Biochemist: The target is a DUF4398 domain-containing protein from Nitrospira sp., with this sequence: MTEVRHVLESANLTIEAAKQGGAMSFAPDLLGLAENELLTGEKEFQVQQGKVFWGQDFSLALRLGNLAQLDAEKALSLTNGPVPSPSNLPPSQHQSLLPETHR

The starting minibinder is: DDDSDKLKKELRRLKEKLADLFKDNPNAEKKIKALSDALKTAIDKDASKDELEELIDVVLKIGVLFYFSGEATEEQFKIFVQIGDVLEKLANN

Structural biologist: Every structure and outcome here is computed, and none is measured.

Biochemist: Could Asp3Lys, Glu53Ser, Lys61Arg and Asp85Ser boost the binder's affinity?

Structural biologist: No, they likely reduce it. On binder helix 3, Ser53 trades a salt bridge to target Arg63 for hydrogen bonds, and Arg61 keeps the bridge to target Asp71. Binder Glu88 gains a bridge to Arg63, while positions 3 and 85 make no steady contact. These contacts don't explain the drop. The starting design remains the reference.

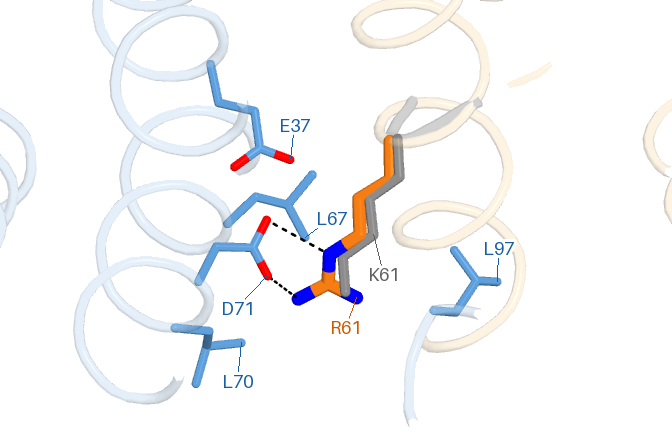
Lys61Arg near target Leu67 and Asp71, with the overlaid old side chain gray, the new one orange and target residues blue. Dashes in these pictures mark polar contacts in a single prediction; the description keeps to bonds found in a majority of the models.

Biochemist: Could Glu53Asn, Ile56Ala, Phe68Met and Phe77Leu weaken the interaction?

Structural biologist: Yes, the predicted loss is large, with no reliable docking. In the reference, Glu53 and Ile56 engage target Arg63, Phe68 lies against target Asn36 and Leu39, and Phe77, on helix 4, against target Thr40. Shrinking several side chains probably sacrifices too much packing.

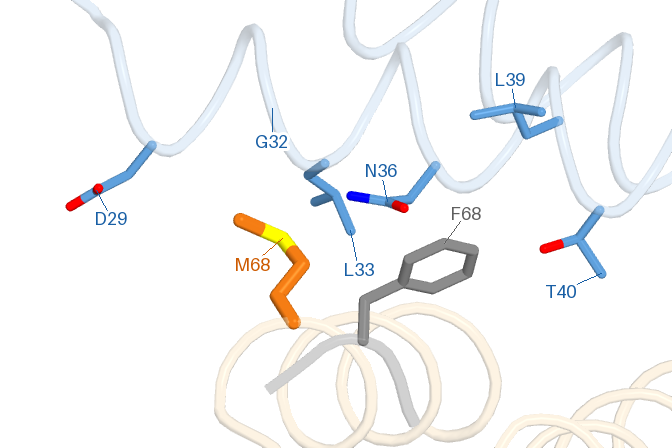
Phe68Met near target Asn36 and Leu39.

Biochemist: Up, down or flat: binding after Leu60Ile, Leu65Met and Glu74Leu?

Structural biologist: Far down, in the prediction. Binder Leu60 nestles against target Leu60, Arg63, Leu64 and Leu67, but isoleucine, branching nearer the backbone, reaches only the last two. Met65 grazes target Leu33, where leucine packs properly, and Leu74 loses a faint contact with target Lys43. Hydrophobic shape seems to matter.

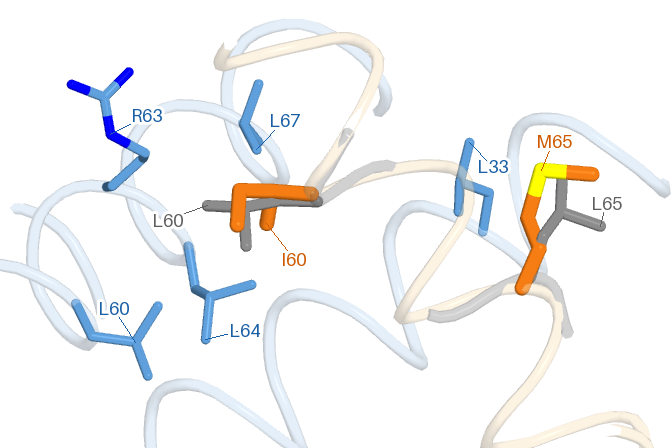
Leu60Ile and Leu65Met near target Leu33, Leu64 and Leu67.

Biochemist: Could Glu53Tyr, Asp57Ser, Leu65Phe and Glu88Phe give a tighter hold?

Structural biologist: No, the modelled hold is far looser, and the binder's placement is uncertain. Both acids that pair with target Arg63, Glu53 and Asp57, disappear, and Phe65 may crowd target Leu33. Their separate effects are unknown.

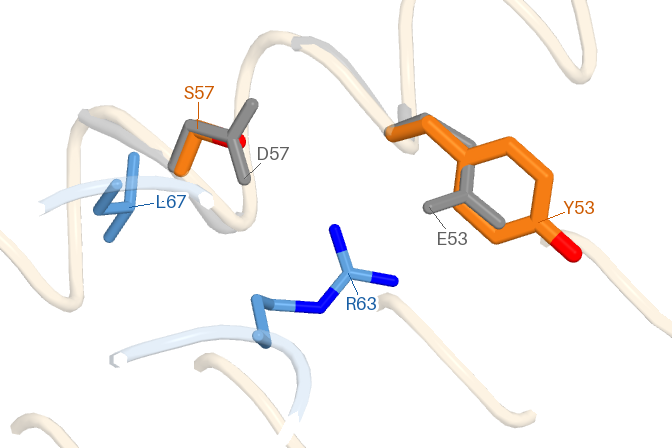
Asp57Ser and Glu53Tyr, overlaid on the reference pose, near target Arg63 and Leu67.

Biochemist: Could Glu53Arg, Val64Ala and Glu74Arg strengthen binding?

Structural biologist: No, they likely reduce it sharply, and no dependable complex emerges. The new arginines would face target Arg63 and Lys43, inviting repulsion, while alanine offers less than valine to pack against target Asn36 and Glu37.

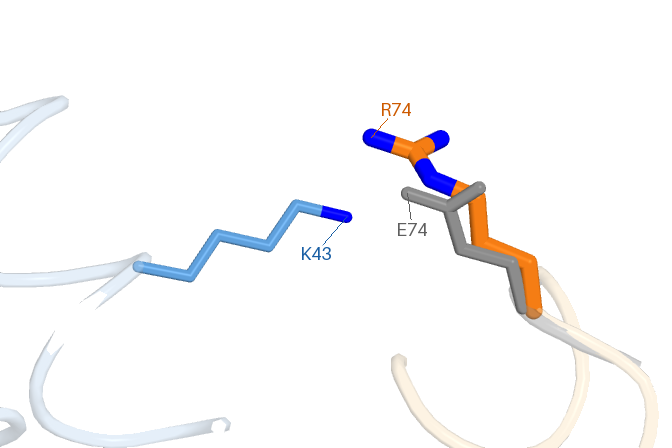
Glu74Arg, overlaid on the reference pose, near target Lys43.

Biochemist: Could Glu53Ser, Lys61Arg, Tyr67His and Val81Met weaken the interaction?

Structural biologist: Unlikely; they are predicted to strengthen it. On helix 4, Val81 touches only target Leu60, whereas the longer Met81 also reaches target Glu44 and Leu64. Ser53 hydrogen-bonds to target Arg63, Arg61 adds a salt bridge to target Glu37, and His67 makes no steady contact. Binder Val64 picks up target Thr40 and Glu88 bridges to Arg63, though the two chains' Leu60 residues part. Ser53 and Arg61 also appear in the first mutant, so Met81 is a plausible contributor, but it isn't isolated. This mutant becomes the reference.

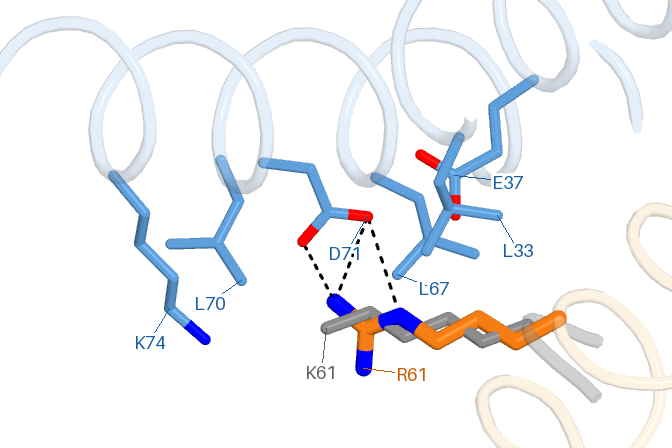
Lys61Arg near target Glu37, Leu67 and Asp71.

Biochemist: Up, down or flat after Ser53Trp, Ile56Tyr and Leu60Glu?

Structural biologist: Steeply down, by prediction, with no trustworthy binding position. Glu60 would push a charge against target Leu64 and Leu67, and two bulky rings replace the side chains beside target Arg63.

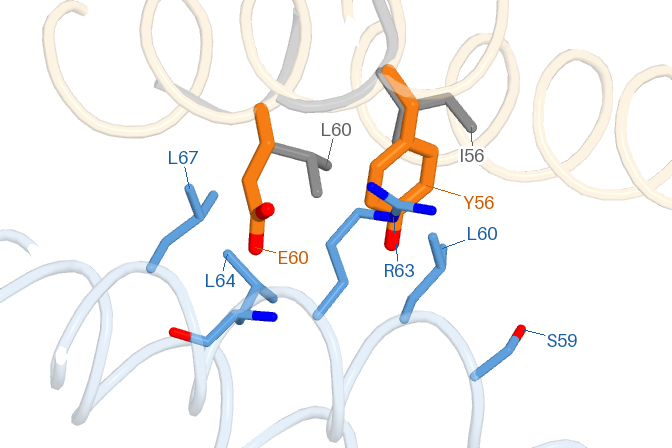
Leu60Glu and Ile56Tyr, overlaid on the reference pose, near target Arg63, Leu64 and Leu67.

Biochemist: Could Leu60Arg, Phe68Met and Glu88Ile tighten the hold?

Structural biologist: No, a far looser hold is expected, and the docking is unresolved. Arg60 would sit among target leucines and beside target Arg63, whose salt bridge to binder Glu88 is no longer possible. The ring against target Asn36 and Leu39 goes too.

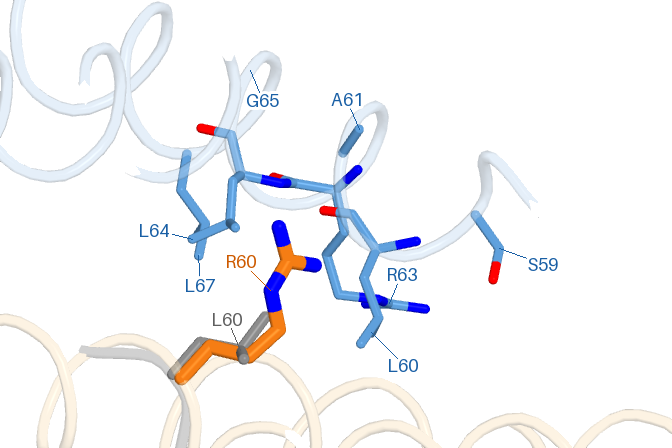
Leu60Arg, overlaid on the reference pose, near target Arg63, Leu64 and Leu67.

Biochemist: Could Asp57Glu, Glu74Asp and Met81Val boost affinity?

Structural biologist: No, they likely lower it. Glu57 keeps its charge and its packing on target Leu67, yet loses the salt bridge to target Arg63, perhaps through its extra length. Val81 gives up target Glu44 and Leu64, and position 74 makes no steady contact either way. Binder Ser53 also releases Arg63, and binder Leu60 leaves Leu67.

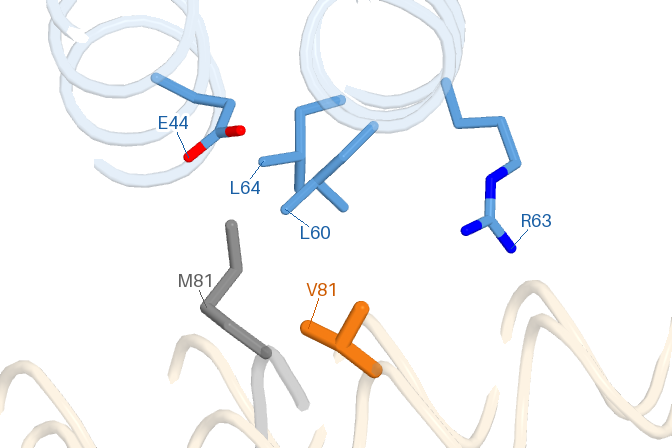
Met81Val near target Glu44, Leu60 and Leu64.

Biochemist: Could Ser53Met, Phe77Met and Gly84Leu weaken the interaction?

Structural biologist: Yes, likely by a lot, and no convincing complex forms. Methionine lacks serine's hydroxyl for target Arg63 and phenylalanine's flat face for target Thr40. Leucine may not fit where Gly84 skims target Leu60.

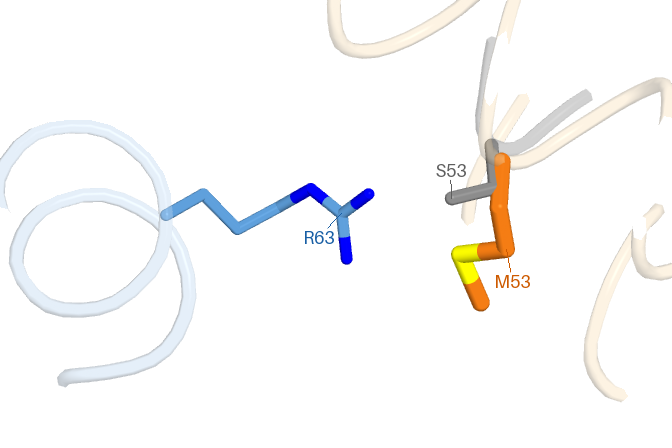
Ser53Met near target Arg63.

Biochemist: Up, down or flat with Val64Asp, Phe68Thr and Glu88Gln?

Structural biologist: Predicted binding goes far down, without a settled placement. Asp64 would put an acid beside target Glu37, Thr68 offers little surface to target Asn36 and Leu39, and neutral Gln88 cannot form a salt bridge with target Arg63.

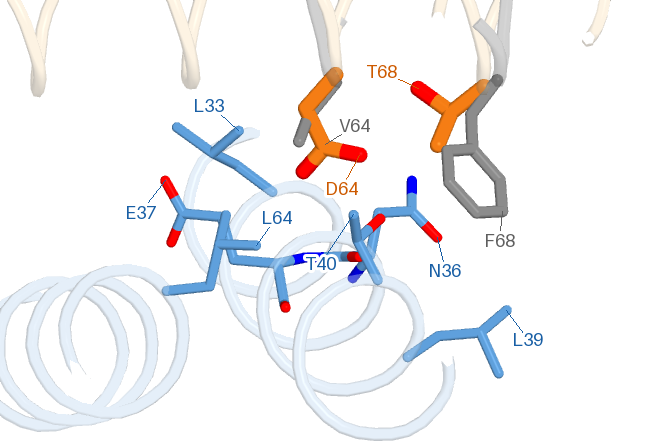
Val64Asp and Phe68Thr, overlaid on the reference pose, near target Asn36, Glu37 and Leu39.

Biochemist: Could Asp37Lys, Ser53Asp, Leu65Arg and Met81Ile give a firmer grip?

Structural biologist: No, the computed grip is looser. Asp53 forms a salt bridge with target Arg63, Arg65 still packs on target Leu33, and Lys37, on helix 2, makes no steady contact. But Ile81, like valine, reaches only target Leu60. That lost reach may contribute, as may a charge beside Leu33.

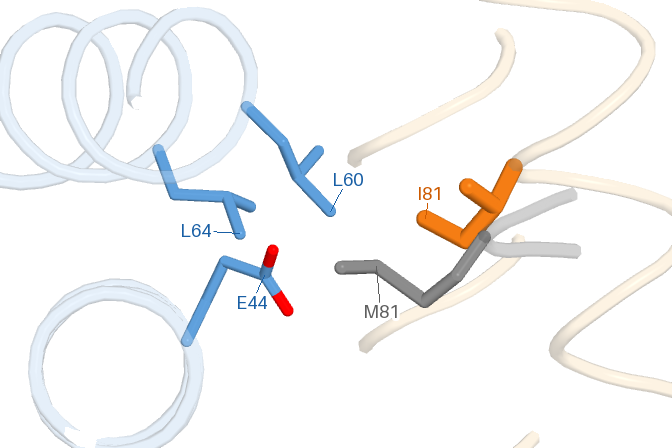
Met81Ile near target Glu44, Leu60 and Leu64.

Biochemist: Could Ser53Asp, Asp57Thr, Arg61Met and Glu88Asn improve binding?

Structural biologist: No, they likely reduce it greatly. Met61 shifts from target Leu67 to Leu33 and forfeits the salt bridges to target Glu37 and Asp71. Thr57 loses its bridge to target Arg63, and Asn88 keeps just a hydrogen bond there. The new bridge from Asp53 to Arg63 apparently cannot compensate.

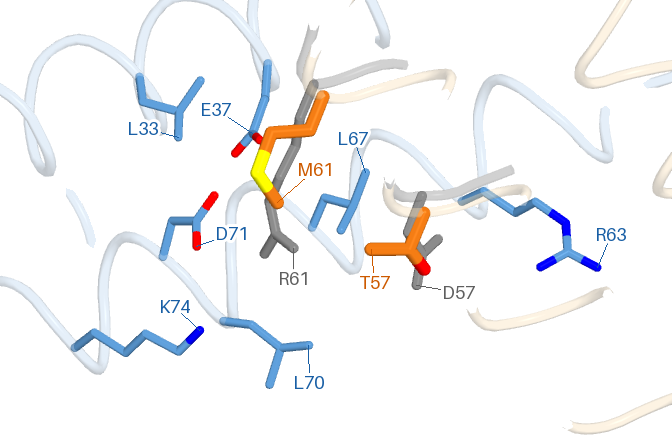
Arg61Met and Asp57Thr near target Glu37, Arg63 and Asp71.

Biochemist: Could Ile56Asp, Val64Gln and Glu88Tyr weaken the interaction?

Structural biologist: Yes, the predicted weakening is severe. Asp56 gains a salt bridge to target Arg63, but binder positions 53, 57 and 88 all lose their polar bonds to it. Gln64 hydrogen-bonds to target Asn36 while leaving target Thr40. The new polar contacts seem a poor trade for the old arrangement.

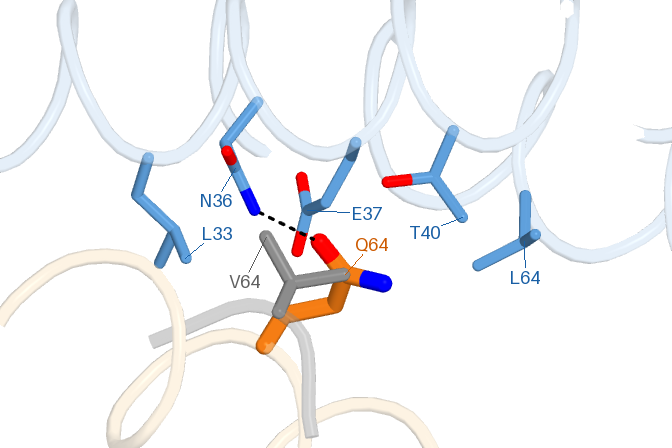
Val64Gln near target Asn36, Glu37 and Thr40.

Biochemist: Up, down or flat for Ser53Trp, Ile56Lys, Asp57Trp and Val64Leu?

Structural biologist: Sharply down, as modelled, with no credible docking. Target Arg63 would face two bulky rings and a positive charge in place of its partners. Leucine may also be too large for valine's spot against target Asn36, Glu37 and Thr40.

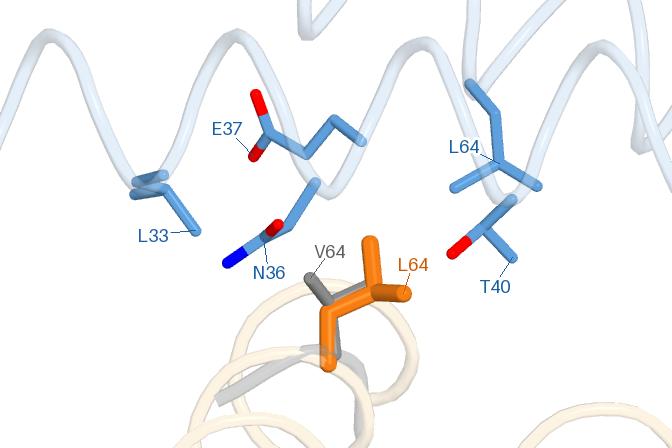
Val64Leu, overlaid on the reference pose, near target Asn36, Glu37 and Thr40.

Biochemist: Could Asp57Asn, Arg61Lys and Asp85Ser give a tighter hold?

Structural biologist: Yes, a tighter hold is predicted. Asn57 swaps the salt bridge to target Arg63 for a hydrogen bond and still packs on target Leu67. Lys61 drops target Glu37 but keeps Asp71. On helix 4, Ser85 removes a negative charge close to the target's own Asp57. Relieving that repulsion may help, although Ser85 is also in the first mutant and no mutation is isolated here. This becomes the reference.

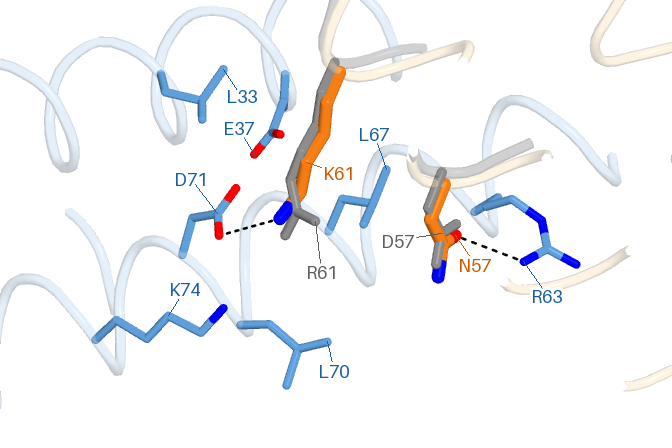
Arg61Lys and Asp57Asn near target Arg63, Leu67 and Asp71.

Biochemist: Which design is best overall?

Structural biologist: That one, predicted to bind far better than the start, with a confidently modelled interface. It carries Glu53Ser, Asp57Asn, Tyr67His, Val81Met and Asp85Ser, with position 61 back to lysine: DDDSDKLKKELRRLKEKLADLFKDNPNAEKKIKALSDALKTAIDKDASKDELSELINVVLKIGVLFHFSGEATEEQFKIFMQIGSVLEKLANN

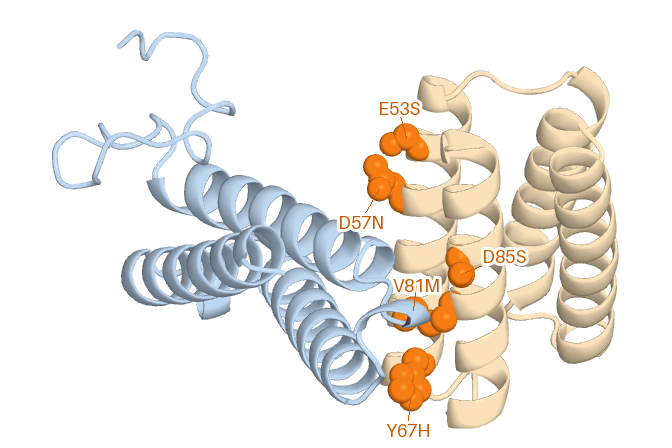
The final complex, with the target pale blue, the binder pale orange and side chains that differ from the start as orange spheres.

Biochemist: What does this target want from a binder?

Structural biologist: The predictions favor close hydrophobic packing from helices 3 and 4. Binder Leu60 and a long Met81 cover the patch formed by target Leu60, Leu64 and Leu67. Binder Leu65 meets target Leu33, while compact Val64 and aromatic Phe68 and Phe77 cover the stretch from target Asn36 to Thr40.

Around target Arg63, they favor small hydrogen-bonding side chains at binder positions 53 and 57, Ile56 for packing and Glu88 for a salt bridge. A positive residue at binder position 61 pairs with target Asp71, and binder Glu74 with target Lys43.

They disfavor charges at binder position 60, polar replacements for Val64, loss of the phenylalanines, shorter branched residues at 81, and bulky or positive residues at 53 and 56. Since these mutations come in groups, each preference remains an inference.